The binder covered a stretch of β-sheet and its bordering loops on the DNA ligase D-like protein of Motilibacter peucedani, a predicted 3'-phosphoesterase. On this surface, exposed leucine and isoleucine side chains lay among charged and polar ones.

Target sequence: MVTDDRPAFVLHDHRKPRPHFDLRLEEDGVLRSWAVPRGLPEATGQNRLAVAVPDHDLDHLTYTDADKSIADIGWWEEESRTDKRLVFVLHGVRGPVRYALIRTDRDWLLHRTKSQP

Starting design, a 65-residue helical minibinder: SREEFLRALAEFLREFSDLFSDEQARAMRRFAPRFARTHPLRGMSGREMLNAFLRYLAETDEALQ

Predicted structure:
Amino acid sequence: MVTDDRPAFVLHDHRKPRPHFDLRLEEDGVLRSWAVPRGLPEATGQNRLAVAVPDHDLDHLTYTDADKSIADIGWWEEESRTDKRLVFVLHGVRGPVRYALIRTDRDWLLHRTKSQP
Amino acid sequence: SREEFLRALAEFLREFSDLFSDEQARAMRRFAPRFARTHPLRGMSGREMLNAFLRYLAETDEALQ
């Protein structure tokens, strides 16, 4: 039996030690993860720092505690990928938003694209 | 060197020109020499200096306005 389940994503809102966000994308049985200290970009063309962190197990998709809550959750889809650029759409609670993760060297920029679905 | 840094920035902006407005790109080019003068970049490759610069801009939000 073949399923059509889309890969999941979660955006965690962490309060400790300082407020920040974690973006997690399901891929290859793990959650690829970036810390995004200032959260996802909200304005067209805005860029935010994204710092790659270790993969997490899939049970983290729904994990919460007193200092960690789910700010957004849903599924994601890849539009394109190179070694320096991942273009994708997050299908979260408020509908689809397209982003790019752009590798600068050790870090990334998380960009909200002008063209939106 | 500073020249390597500015070359790396130019290449980056060209490669990702669809992701930055003209205003953002101009601001980044304007701020880069200032950043190089005021931050210790000795021993860094041009790409390492570019990463440090973009991290600085993203954290301070200076060139993105």

All structures and changes in binding described here were computed, not measured. Each variant was made from the best design so far, called the incumbent, and compared with it.

## Variant 1

F12W/D18S/R55T/L64M altered binder helices 1 and 3 and the tail. F12 had rested on target I102 and T104, D18 had paired with target R85, R55 had contacted target L49 and D107, and L64 had grazed target N47. The predicted effect was a far looser hold. No reliable binding pose emerged. Removing the D18 and R55 salt bridges may have contributed.

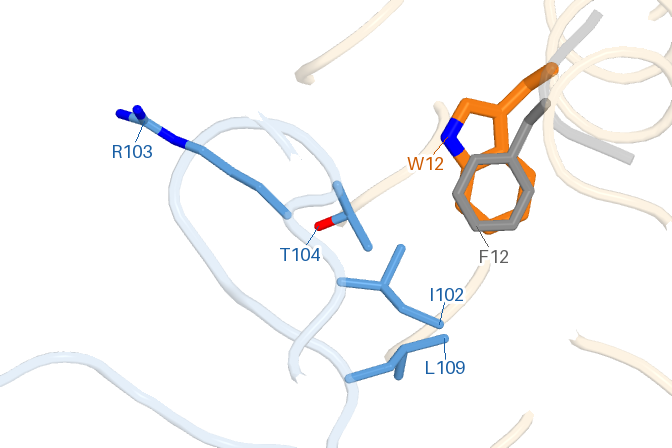
F12W overlaid on the earlier pose, with the old side chain gray, the new one orange, and target I102, R103, T104 and L109 blue. In every panel, a dashed line is a polar contact in that particular model; the text counts only contacts that most of the models share.

## Variant 2

N51K replaced a helix 3 asparagine that hydrogen-bonded to target loop residues T104, D105 and D107. Predicted affinity diminished versus the incumbent. Lysine might seem suited to a loop bearing aspartates, but the binder could not be placed confidently, leaving the cause unclear.

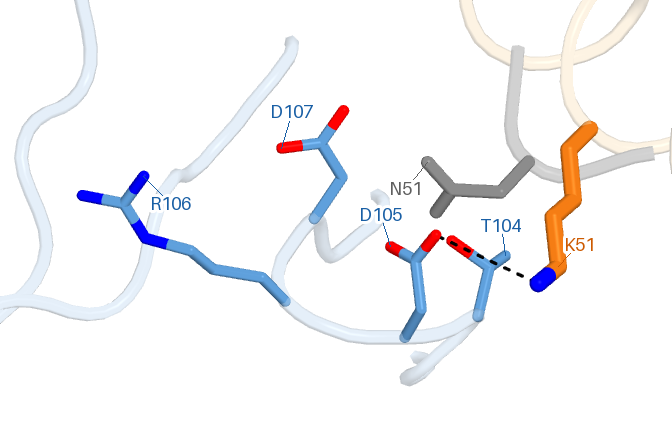
N51K beside target T104, D105, R106 and D107.

## Variant 3

E15W/F20L/N51K/R55S repeated that lysine and replaced binder F20, which touched target L109, along with E15 and R55, which formed salt bridges to target K84 and D107. Following these substitutions, the binder was predicted to bind far more weakly. Its placement was uncertain, so the missing charge pairs were only a possible explanation.

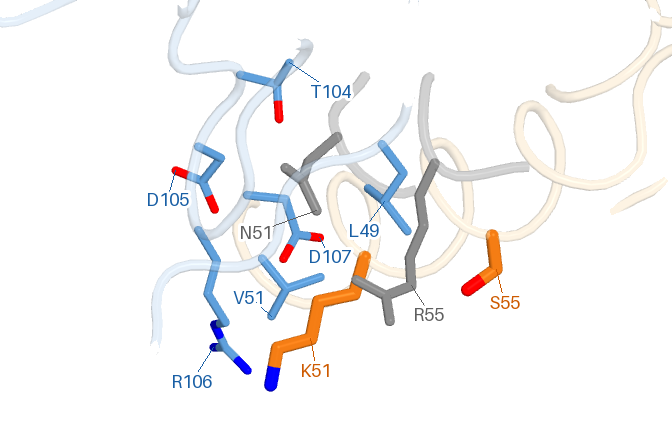
N51K and R55S overlaid on the earlier pose, near target L49, T104, D105 and D107.

## Variant 4

D18E lengthened the helix 1 side chain that formed a salt bridge with target R85. With it in place, the binder was predicted to fall far short of the incumbent. No trustworthy pose was found. Since the charge was preserved, the reach of the carboxylate may have mattered.

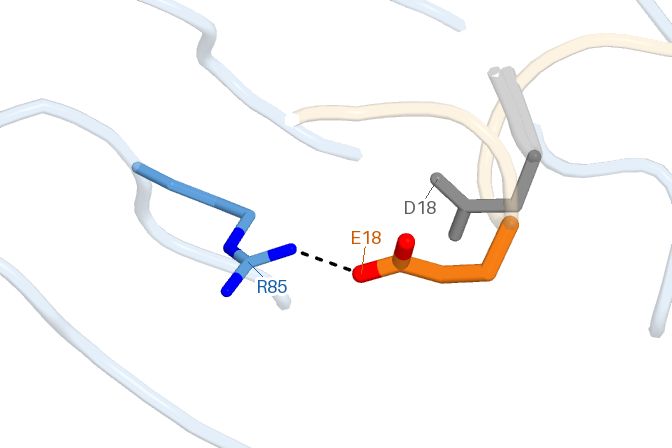
D18E beside target R85.

## Variant 5

L19I changed a helix 1 leucine that lay against target I102 and H111 and hydrogen-bonded to the latter through its backbone. On this prediction, binding would be weaker. Isoleucine added packing against target R85 and A100, but the backbone bond disappeared, as did bonds from binder N51 to target D107. Branching closer to the backbone may have shifted how the binder sat.

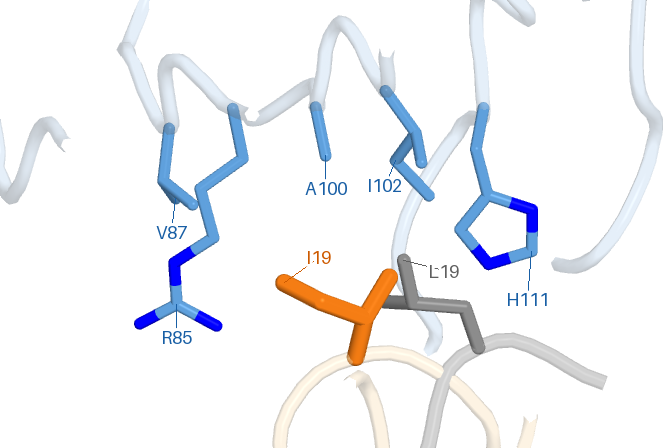
L19I among target R85, V87, A100, I102 and H111.

## Variant 6

F16H exchanged a helix 1 ring that leaned on target R85 and I102. It counted as an upgrade to predicted binding and was carried forward. Histidine kept the I102 contact and hydrogen-bonded to R85, while the backbone of binder S17 gained a bond to target K114. A ring that can accept a hydrogen bond probably suited this border between nonpolar and charged surface.

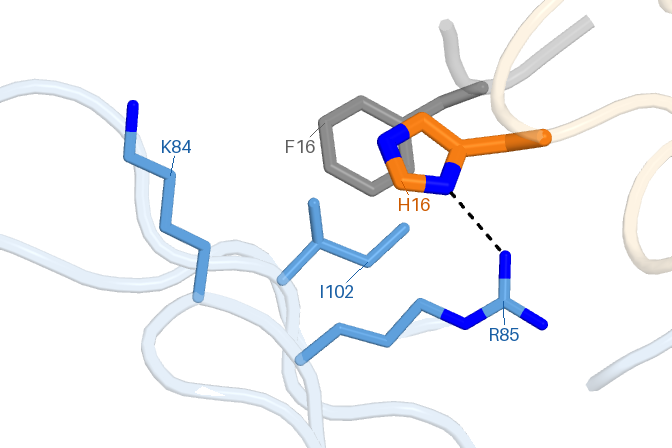
F16H beside target K84, R85 and I102.

## Variant 7

A58G removed the methyl group from a helix 3 residue touching target N47, R48 and L49. The predicted effect was a tighter hold, and the substitution was kept. G58 formed a hydrogen bond with target L49, backbone to backbone. Glycine usually costs helix stability, but here it probably let the main chains draw closer.

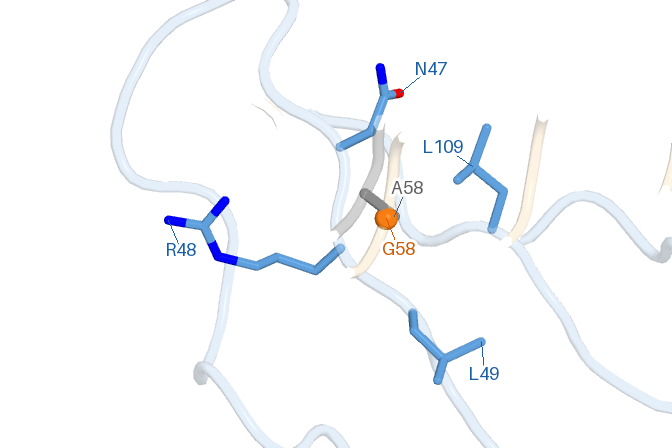
A58G beside target N47, R48, L49 and L109.

## Variant 8

H16F/D22E/F31Y/N51D changed binder H16, bonded to target R85, and N51, now resting on target T104 and D105, plus two helix 2 residues without lasting contacts. Computed affinity diminished sharply. F16 lost the R85 hydrogen bond, and D51 bonded to the target loop but brought negative charge near D105. Either could have contributed.

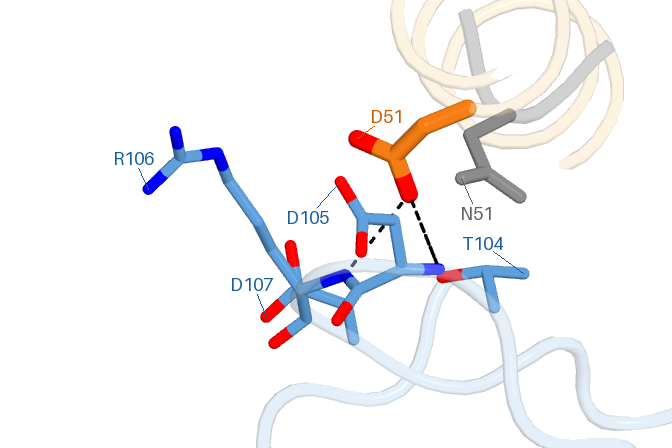
N51D beside target T104, D105, R106 and D107.

## Variant 9

In F12M/L19H/N51H/L64Y, binder L19 had nestled among target R85, A100, I102 and T113. Binder F12 had touched target I102, N51 the target's T104 and D105, and L64, faintly, its N47. Following these substitutions, modelled binding was far weaker. There was no dependable pose, though a polar histidine may have fitted poorly in the leucine's place.

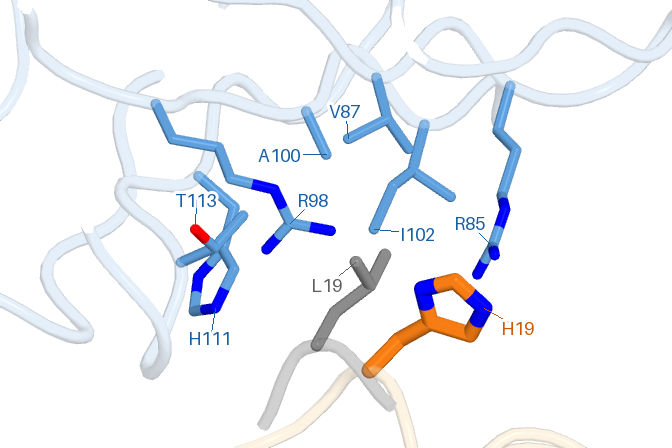
L19H overlaid on the earlier pose, near target R85, A100, I102, H111 and T113.

## Variant 10

P33A/R47K/E62I/A63V changed residues in binder helices 2 and 3 and the tail, none in steady contact with the target. With these in place, the binder outperformed the incumbent in prediction, and all four were carried forward. V63 settled against target G45, and I62 brushed the same region. The backbones of binder T60 and L64 gained hydrogen bonds to target R48 and G45, respectively. A better-seated tail was a plausible cause, although no substitution was tested alone.

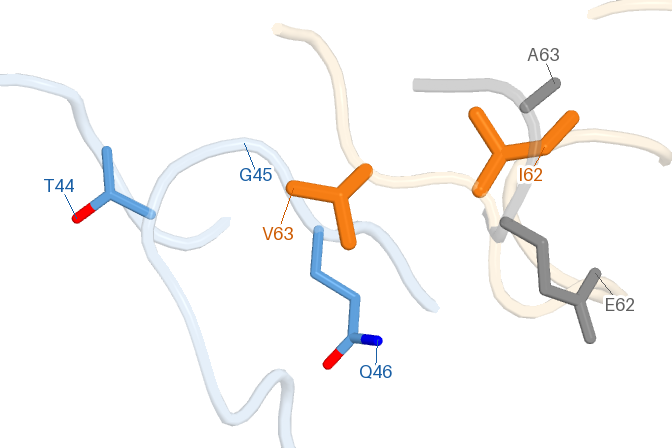
A63V and E62I near target T44, G45 and Q46, with the old binder overlaid on the new pose.

## Variant 11

M49K put a charge at a helix 3 position with no lasting target contact. On this prediction, binding would be little different, and the incumbent stayed. Lysine found no partner either, and a bond from binder N51 to the backbone of target D105 was lost at no evident cost.

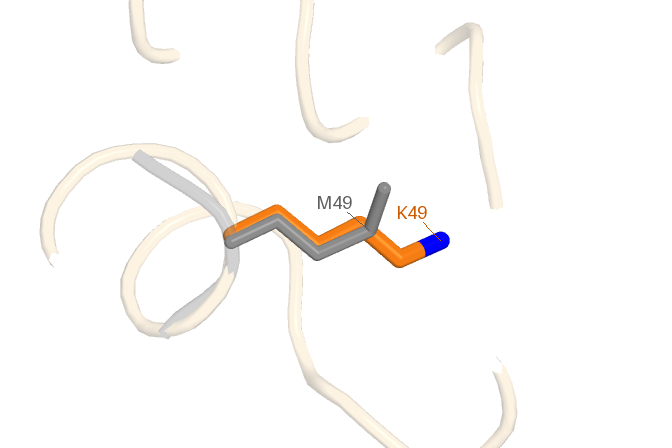
M49K, with no target residue close enough to draw.

## Variant 12

D22E, this time alone, lengthened a helix 2 residue that did not engage the target. It amounted to a neutral substitution for predicted binding and was not kept. Glutamate also stayed free of the target, suggesting that it had not driven the loss in variant 8.

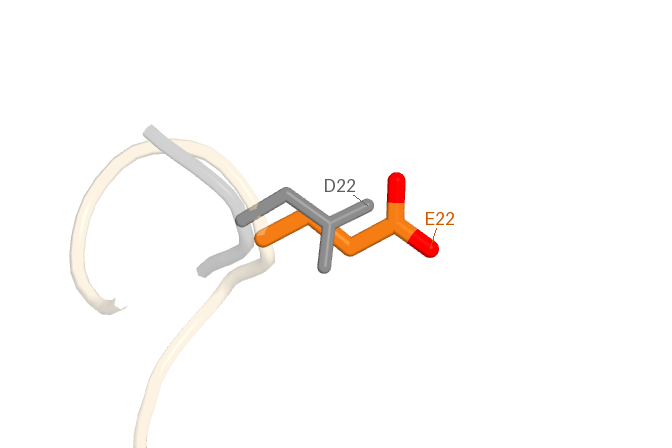
D22E, with no target residue in drawing range.

## Variant 13

Q24D/R55A/V63I/L64I replaced binder Q24, which skimmed target T44, G45, H111 and K114; R55, now near the like charge of target R106; and V63 and L64, both against target G45. The predicted hold became far looser. D24 remained peripheral and A55 had no steady partner. Both isoleucines made only glancing contact, and the backbone bond to G45 vanished. Loosening the tail may have outweighed any relief of repulsion.

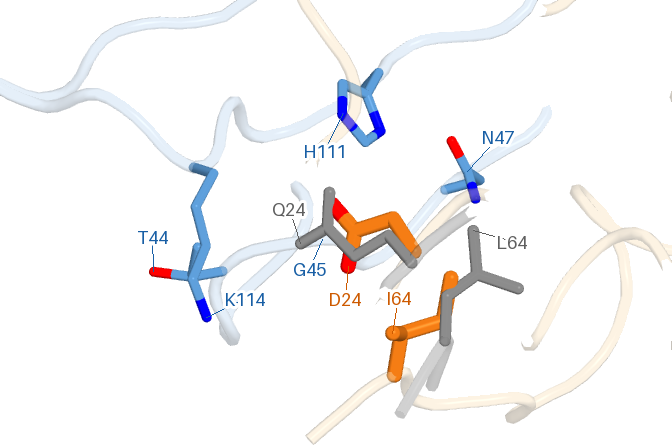
L64I and Q24D near target T44, G45, N47, H111 and K114.

## Variant 14

T60S trimmed a tail residue whose backbone bonded to target R48. Predicted affinity was roughly retained, and the incumbent stood. The serine backbone also reached target R38, a reminder that an added hydrogen bond need not bring a net gain.

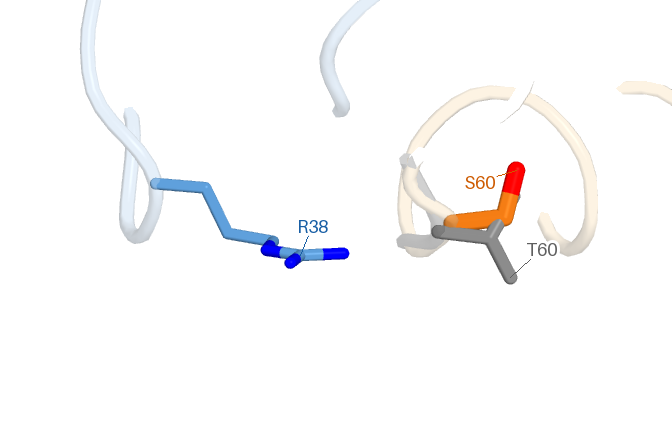
T60S beside target R38.

## Variant 15

E4A/H16N/N51F/T60S combined that serine with changes to binder E4, which had no steady contact, H16, which met target R85 and I102, and N51, which bonded to target D105. Following these substitutions, the binder was expected to bind about as strongly as before, and none was kept. N16 preserved the R85 hydrogen bond without the I102 packing, while F51 lay against target T104 and D105. This hinted that hydrogen bonding mattered more than a ring at position 16, though the changes could have offset one another.

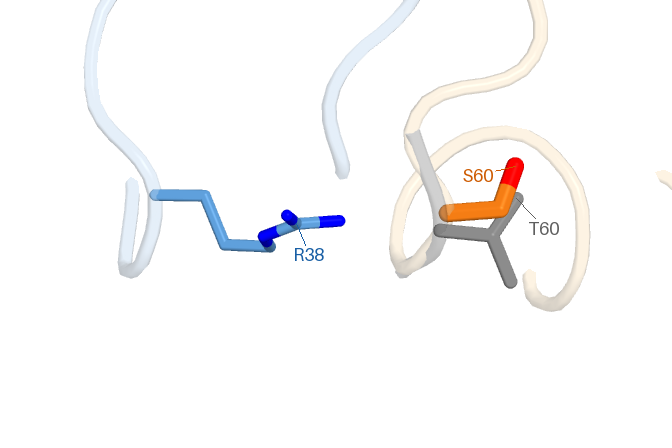
T60S in the combined variant, beside target R38.

## Variant 16

L64A shortened the tail leucine that lay against target G45 and shared a backbone hydrogen bond with it. With alanine in place, the binder was predicted to underperform the incumbent. Both interactions disappeared, as did the bond from binder N51 to target D105. Leucine's packing probably held its own backbone in position to bond.

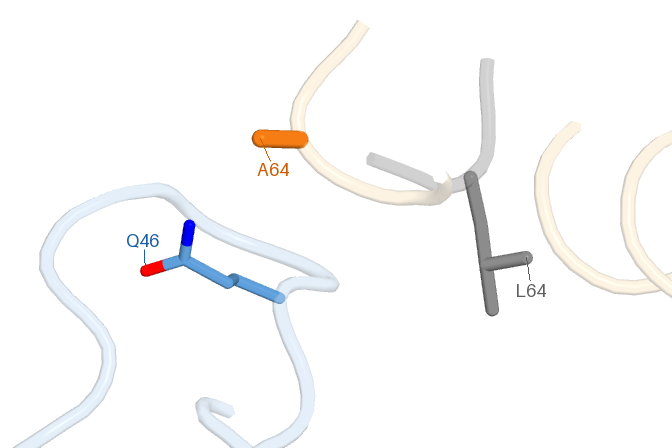
L64A near target Q46, with the old binder overlaid on the new pose.

## Variant 17

E59Q removed the charge from a helix 3 residue resting on target L49. On this prediction, binding would be essentially unchanged, so the incumbent remained. Glutamine kept the contact, which likely depended on shape more than charge.

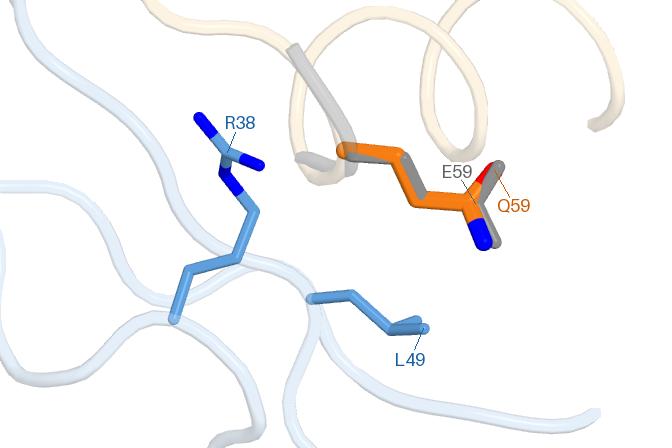
E59Q beside target R38 and L49.

## The final design

The best design was variant 10, carrying F16H/P33A/R47K/A58G/E62I/A63V. Its predicted binding was far better than that of the starting design.

Final sequence: SREEFLRALAEFLREHSDLFSDEQARAMRRFAARFARTHPLRGMSGKEMLNAFLRYLGETDIVLQ

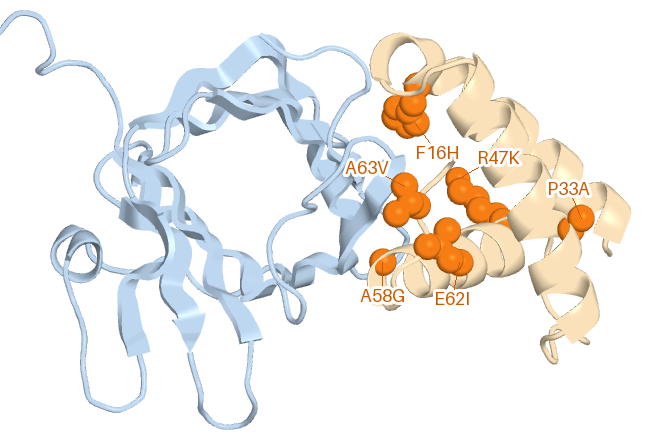
The final complex, with the target pale blue, the binder pale orange, and side chains that differ from the start as orange spheres.

In and just after binder helix 1, the predictions favored nonpolar F12, L19 and F20 around target I102, with leucine preferred to isoleucine at 19. Target R85 was best met by a short aspartate at binder position 18 and a hydrogen-bonding side chain such as histidine at 16.

At the binder's other end, they favored backbone contact: glycine at 58 against target L49, the main chain of 60 against target R48, and a nonpolar tail, with V63 and L64, over target G45. Binder positions 22, 49, 59 and 60 tolerated the substitutions tried. The predictions argued against phenylalanine at 16, glutamate at 18, lysine at 51 and alanine at 64. Less certainly, because they came with other substitutions, histidine at 19 and an aspartate at 51 beside target D105 were also disfavored.